# Fitting a Minibinder to a Loop on Ribosomal Protein bL9

An exposed loop poses two chemical problems for a binder. Its nonpolar side chains favor burial, while its backbone amides and carbonyls need hydrogen bonds to replace any they lose with water. The site considered here, on large ribosomal subunit protein bL9 from Gammaproteobacteria, combined such a loop with helices bearing both charged and aliphatic residues.

Target sequence: MKVILKESVNKLGKLGDIVNVKPGYARNCLIPQGHAVVANDASIEEFNKRKAELEKEAAQRLDVAKQLAEKLATLKLKLSVKSGEAGKLFGSVTTKDVLELFATHEVVLSKGQIRMPEEHIRYTGTHVITIKLHAEVHKDINLEIVSE

Starting minibinder, 93 residues: DEKYKFLFFLKDEAEKISKLAKKGEIKKARRSLRRIIRALEEYLKKEDSKEIREVLRIAKQVEKIKNDKSFKQWVIYLLAQKLFELIKSMAEQ

Backbone model:
Amino acid sequence: MKVILKESVNKLGKLGDIVNVKPGYARNCLIPQGHAVVANDASIEEFNKRKAELEKEAAQRLDVAKQLAEKLATLKLKLSVKSGEAGKLFGSVTTKDVLELFATHEVVLSKGQIRMPEEHIRYTGTHVITIKLHAEVHKDINLEIVSE
Amino acid sequence: DEKYKFLFFLKDEAEKISKLAKKGEIKKARRSLRRIIRALEEYLKKEDSKEIREVLRIAKQVEKIKNDKSFKQWVIYLLAQKLFELIKSMAEQ
């Protein structure tokens, strides 16, 4: 009797494996306890479809990250702030300020995607920020801070 | 309780907006996004949360995107992901 394992079962297989077992073991142990389901064309197809969907979603996220990296390469990011003597800001540029700047270019990011410099941005001039677009895709971006 | 009613609404609406965007039904997706924003804002009146504020910011920034192709892209690959992450995080608390 063929069954699809819904979890790892010692000496039998891993989650998603299709294994042959004695019918009594399947009907009296594995299936009633929720450790397996009967493997038939419908259940096998459903499992493979779900796996394929997850792989497709992962590939789409990577593709979006690559497209965003290309868009970031074309951006000229300037942020106007109030400054005093020698270009010193009255405060600092925050992650929120950078997120809002990106949004004006139709780029929507989460806080976790932006790595600000360890030294706070307190002066006018060019500063480098790193954008994590994907585990495999990072981009260093120049941010120009100018006096209002 | 109020938390699980909110999470159930968000889960249903997050699935709906993703499906509508993939089908190219952008006007319906924009209406769904406004419902999501209202629900996030109403929950924040009862219980403040940095996590919910972050998702609300993302949702509002996506709402402002006038280009339909760009809107669709950001709904499918960022907003939906953040909504499901929020739902999972709150359900595990």

All structures and effects described here were computed, and none came from measurement.

In the starting model, binder helix 3 presented E54, R57, I58, Q61 and V62 to the target stretch from V108 to K111 and to the nearby L99 and A103. Binder helix 4 set W74 and L78 against the same loop, while its Y77 reached target Q60 and V64. Each trial edited the running best, initially this starting design, and was compared with it.

## Helix 3 and the target backbone

Trial 1 made the edit E54→Y. In silico, affinity declined steeply relative to the running best. Binder E54 had rested against target K111 and formed a hydrogen bond with its backbone. A carboxylate is a good acceptor for a backbone amide and is electrostatically suited to a neighboring lysine, whereas tyrosine is neutral and holds its hydroxyl beyond a rigid ring. The variant could not be placed reliably on the target, so loss of that pairing was only an inferred cause.

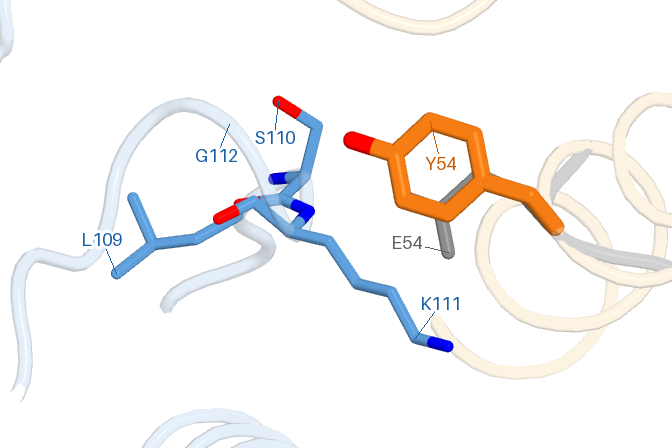
E54→Y laid onto the earlier design's pose, with the old side chain in gray, the new one in orange, and target L109, S110, K111 and G112 in blue. In every panel, a dashed line is a polar contact in that particular model; the text goes by what most predictions agree on, which may be fewer bonds.

Trial 2 combined R57→H and Q61→L. The pair was expected to weaken binding greatly. Binder R57 had lain against target L99 and hydrogen-bonded to the L109 backbone, while binder Q61, one turn along helix 3, had covered target A103 and V108. Histidine may have lacked arginine's reach, and branched leucine may have fitted differently from glutamine. With two edits and no dependable bound structure, the blame could not be divided.

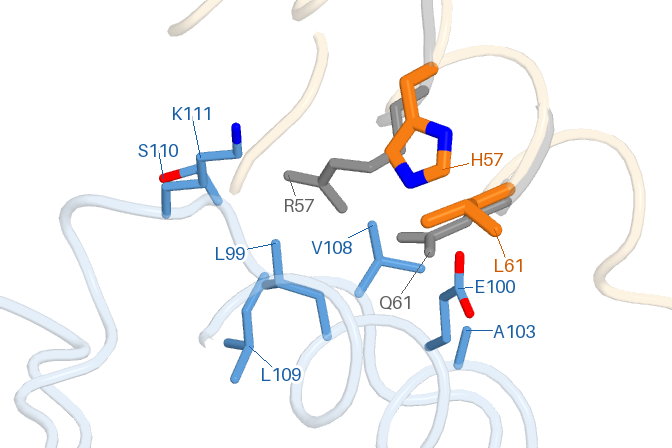
R57→H and Q61→L beside target L99, E100, A103 and V108 through K111.

Trial 3 introduced E54→I. The affinity prediction was a large decline from the running best, and the binding geometry was left uncertain. An isoleucine side chain could in principle touch the methylenes of target K111, but it could not hydrogen-bond to the backbone. Since aromatic and aliphatic replacements had both fared badly, glutamate's polar end probably mattered more than its bulk.

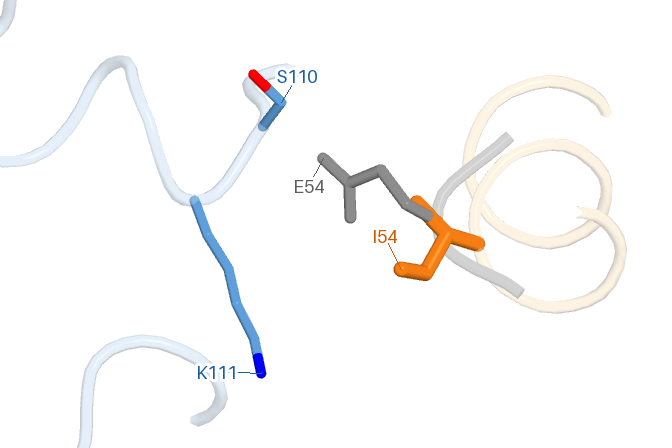
E54→I with target S110 and K111.

Trial 4 paired E54→F with Y77→M. Against the target, this variant was predicted to perform far worse than the running best. Phenylalanine offered no acceptor for the target K111 backbone. On helix 4, methionine removed the ring that had met target Q60 and V64, along with the hydroxyl available for bonding to Q60. No trustworthy arrangement of the complex emerged. The result agreed with the other replacements of binder E54, but left the effect of Y77→M unknown.

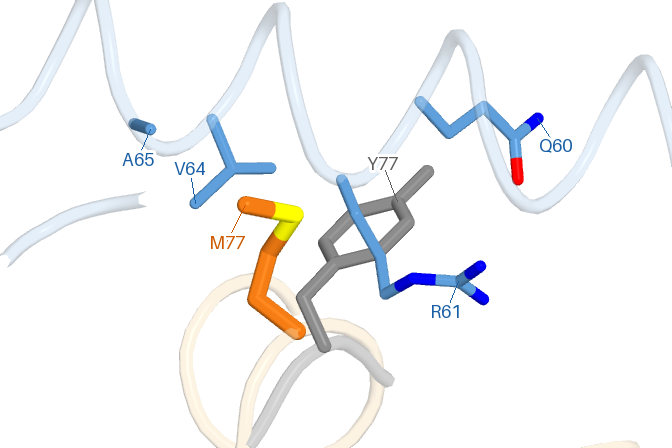
Y77→M laid onto the earlier design's pose, with target Q60, R61, V64 and A65.

## Helix 4 at the rim of the site

Trial 5 examined Q81→E, and the computed binding was roughly at parity with the running best. Binder Q81 had made no persistent contact with the target, and the new glutamate only grazed target R61. Opposite charges attract, but a glancing encounter in water may repay little of the cost of desolvating them. The starting design remained the running best.

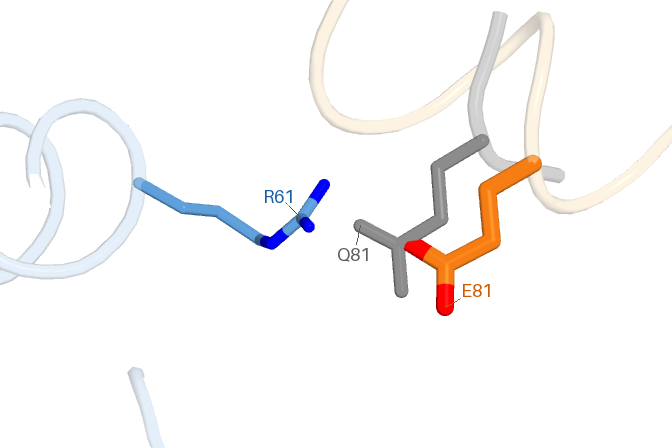
Q81→E with target R61.

Trial 6 changed the next residue, K82→Q. The takeaway was that predicted binding improved. Both lysine and glutamine merely brushed target S110, so the contacts did not explain the gain. Removing a positive charge may have suited a surface that included target K111, or may have benefited the binder's own helix. The edit was carried forward.

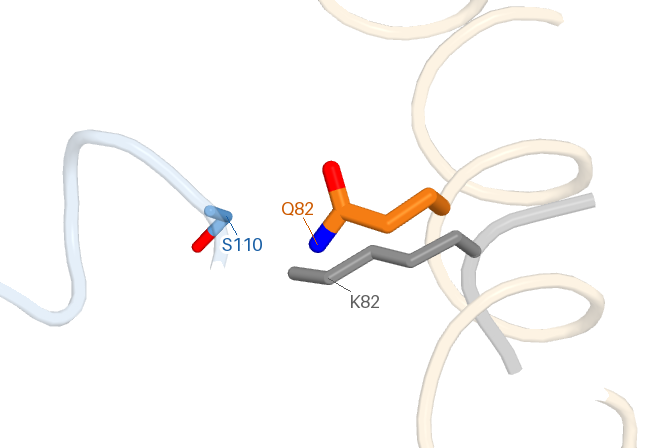
K82→Q with target S110.

## The loop around target V108 and L109

Trial 7 made the edit R57→M. In silico, affinity fell far below that of the running best, and the variant had no well-defined placement on the target. Methionine preserved a flexible nonpolar chain, like the part of arginine suited to target L99, but had neither a charge nor a donor for the target L109 backbone. This single edit suggested that nonpolar contact alone was insufficient at binder position 57.

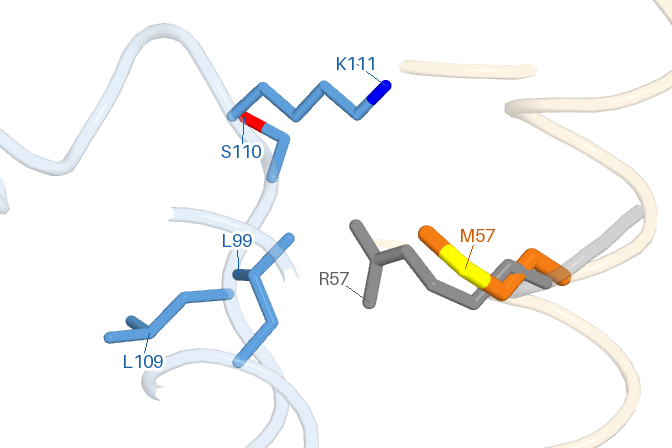
R57→M with target L99, L109, S110 and K111.

Trial 8 introduced W74→Q on helix 4, an edit expected to improve binding. Tryptophan had spread across target L68, V107 and V108 and hydrogen-bonded to the E106 backbone. Glutamine kept only the packing with target V108 and formed a hydrogen bond to that residue's backbone instead. Its flexible amide, able both to donate and to accept, may have matched the loop well enough to outweigh the lost nonpolar surface. The running best now carried W74→Q and K82→Q.

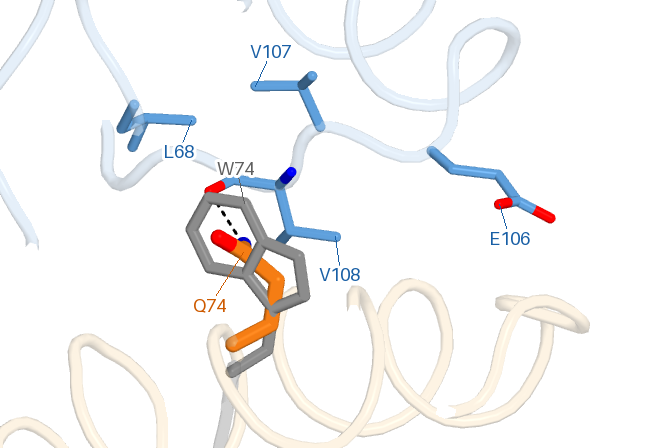
W74→Q with target L68, E106, V107 and V108.

## Helix 3 between target L99 and the loop

Trial 9 combined R57→I with N67→H. The affinity forecast was a sharp decline from the running best. Isoleucine lost arginine's contacts with target L99 and L109 and found no lasting replacement. In a binder loop, N67 had skimmed target E106, whereas histidine made no sustained contact. Binder I58 also lost its packing against target V108, although binder E54 gained a salt bridge to target K111. The earlier methionine result made position 57 the likelier culprit, but a contribution from N67→H could not be excluded.

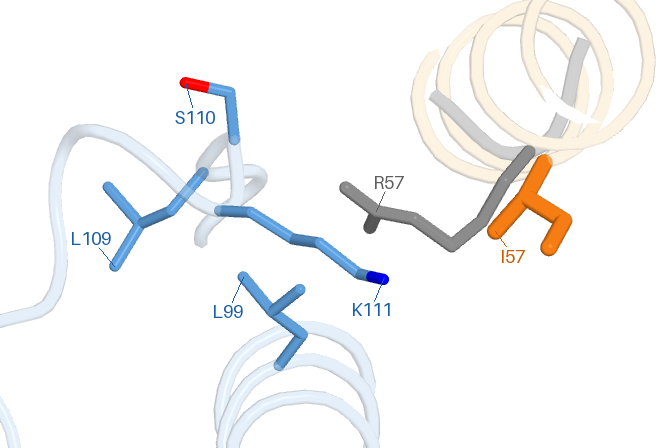
R57→I with target L99, L109, S110 and K111.

Trial 10 tested R57→W. Against the target, the modelled variant performed worse than the running best. The indole lay across target L99, E100 and A103, but the hydrogen bond to the L109 backbone disappeared, as did the contact between binder I58 and target V108. Target K111 gained a salt bridge with binder E54 but also came close to the like charge of binder K50. Broader packing may explain why the loss was milder than with methionine, yet it apparently could not replace arginine's polar interaction.

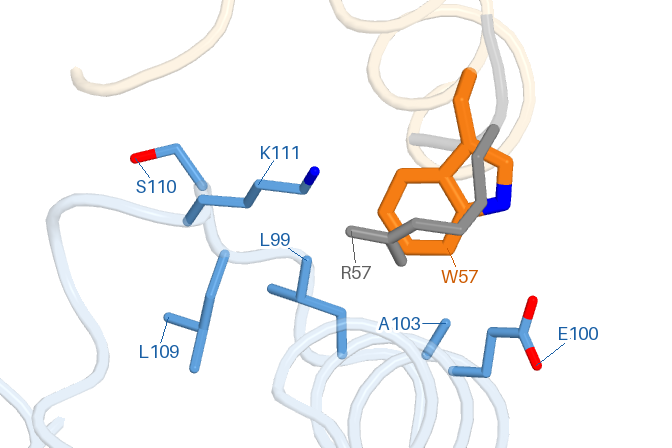
R57→W with target L99, E100, A103 and L109 through K111.

Trial 11 examined Q61→Y, and the result was a large loss of computed binding relative to the running best. Tyrosine touched target A103 and V108, just as glutamine had, so the contacts left the loss unexplained. One possibility was that a rigid ring fitted poorly where a slender, flexible side chain had lain.

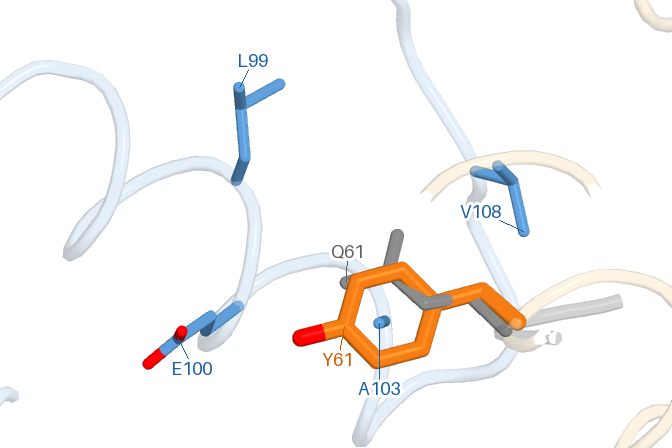
Q61→Y with target L99, E100, A103 and V108.

## Helix 4 and its neighbors across the site

Trial 12 joined I58→W to Q74→R. The takeaway was that predicted binding deteriorated severely. Binder I58, on helix 3, had nestled against target V108 and S110, while binder Q74 had engaged the V108 backbone. Tryptophan could have crowded the loop, and arginine added length and positive charge beside it. The complex was too uncertain to show either effect, and neither edit was tested alone.

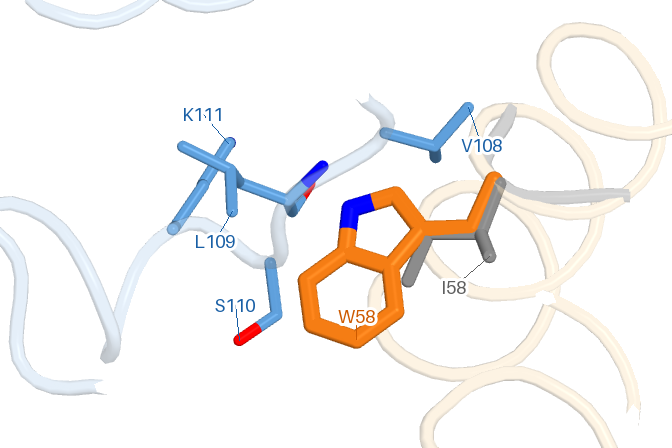
I58→W laid onto the earlier design's pose, with target V108, L109, S110 and K111.

Trial 13 combined D1→S with Q81→E. In silico, affinity improved over the running best. Binder position 1 had no stable contact with the target before or after the edit, whereas position 81 went from having no regular partner to forming a salt bridge with target R61. That bridge was a plausible source of the gain. However, Q81→E alone had made little difference in trial 5, before positions 74 and 82 were changed. Either the new background helped the charges pair or D1→S contributed, and this trial could not separate those possibilities. Both edits were carried forward.

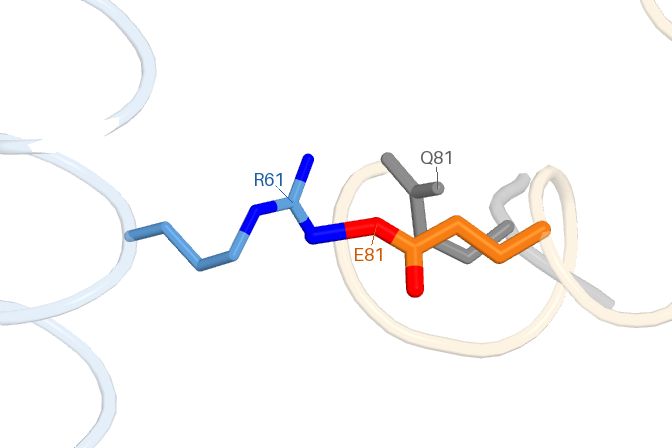
Q81→E beside target R61.

Trial 14 made the edit Q74→F, which was expected to leave binding about as it was. Phenylalanine gave up the hydrogen bond to the target V108 backbone but contacted target L68 and V107 as well as V108. Added nonpolar burial appeared to balance the lost polar bond, suggesting two comparable ways of filling this position. The running best retained glutamine.

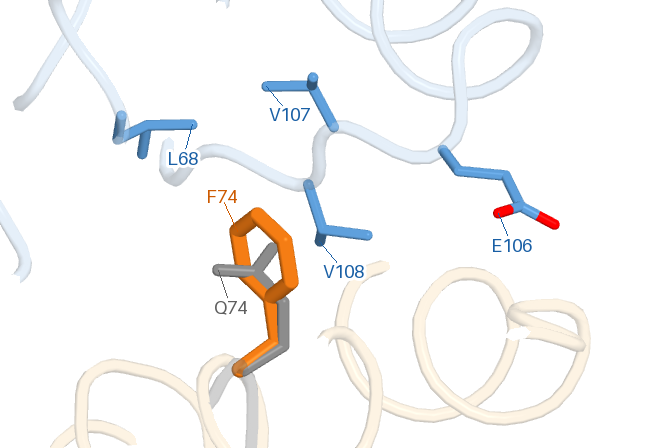
Q74→F with target L68, E106, V107 and V108.

Trial 15 introduced Q74→K. The affinity prediction was a steep decline from the running best. Lysine preserved both the packing and the backbone hydrogen bond at target V108, but contacts were lost elsewhere. Binder I58 left target V108, binder I65 left target E106, and the backbone hydrogen bond from binder K66 to E106 disappeared. Lysine's charge or longer reach may have shifted how the binder sat on the loop, even though its own contacts looked unchanged.

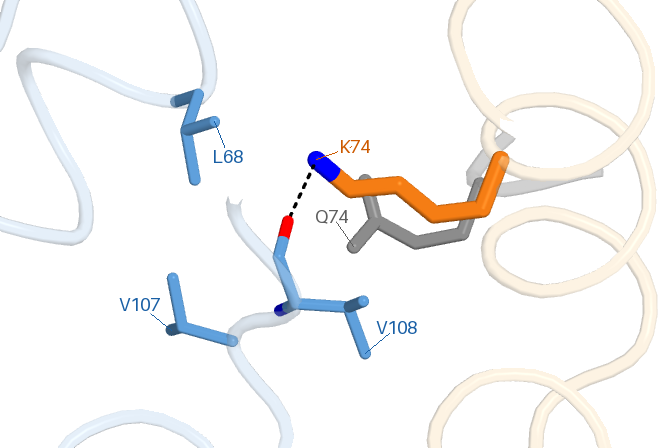
Q74→K with target L68, V107 and V108.

## The interface as a whole

The overall best design came from trial 13 and carried D1→S, W74→Q, Q81→E and K82→Q. It was predicted to bind far better than the starting design, and its interface was modelled with confidence.

Final sequence: SEKYKFLFFLKDEAEKISKLAKKGEIKKARRSLRRIIRALEEYLKKEDSKEIREVLRIAKQVEKIKNDKSFKQQVIYLLAEQLFELIKSMAEQ

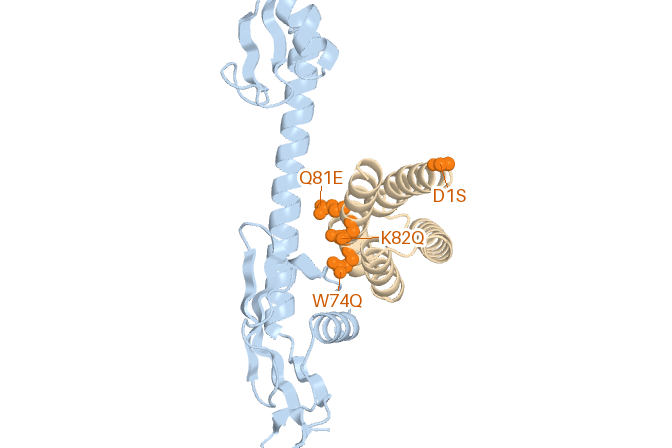
The whole final complex, with the target in pale blue, the binder in pale orange, and the side chains that differ from the start as orange spheres.

The predictions favored a binder that hydrogen-bonded to the target's backbone while enclosing target V108. On helix 3, that meant glutamate at position 54 for the target K111 backbone and arginine at 57 for target L99 and the L109 backbone. The aliphatic binder residues I58, V62, I65 and L78 surrounded V108 together with the slender Q61, although V62, I65 and L78 were never varied. On helix 4, position 74 did best with a neutral residue, either glutamine for the backbone or phenylalanine for the nonpolar patch. At the rim, the favored design placed Y77 against target R61 and V64, paired E81 with target R61, and had glutamine in place of lysine at 82.

The predictions argued against nonpolar or aromatic replacements at binder positions 54 and 57, tyrosine at 61 and lysine at 74. Tryptophan at 58 and arginine at 74 were also disfavored, though they were tested only as a pair.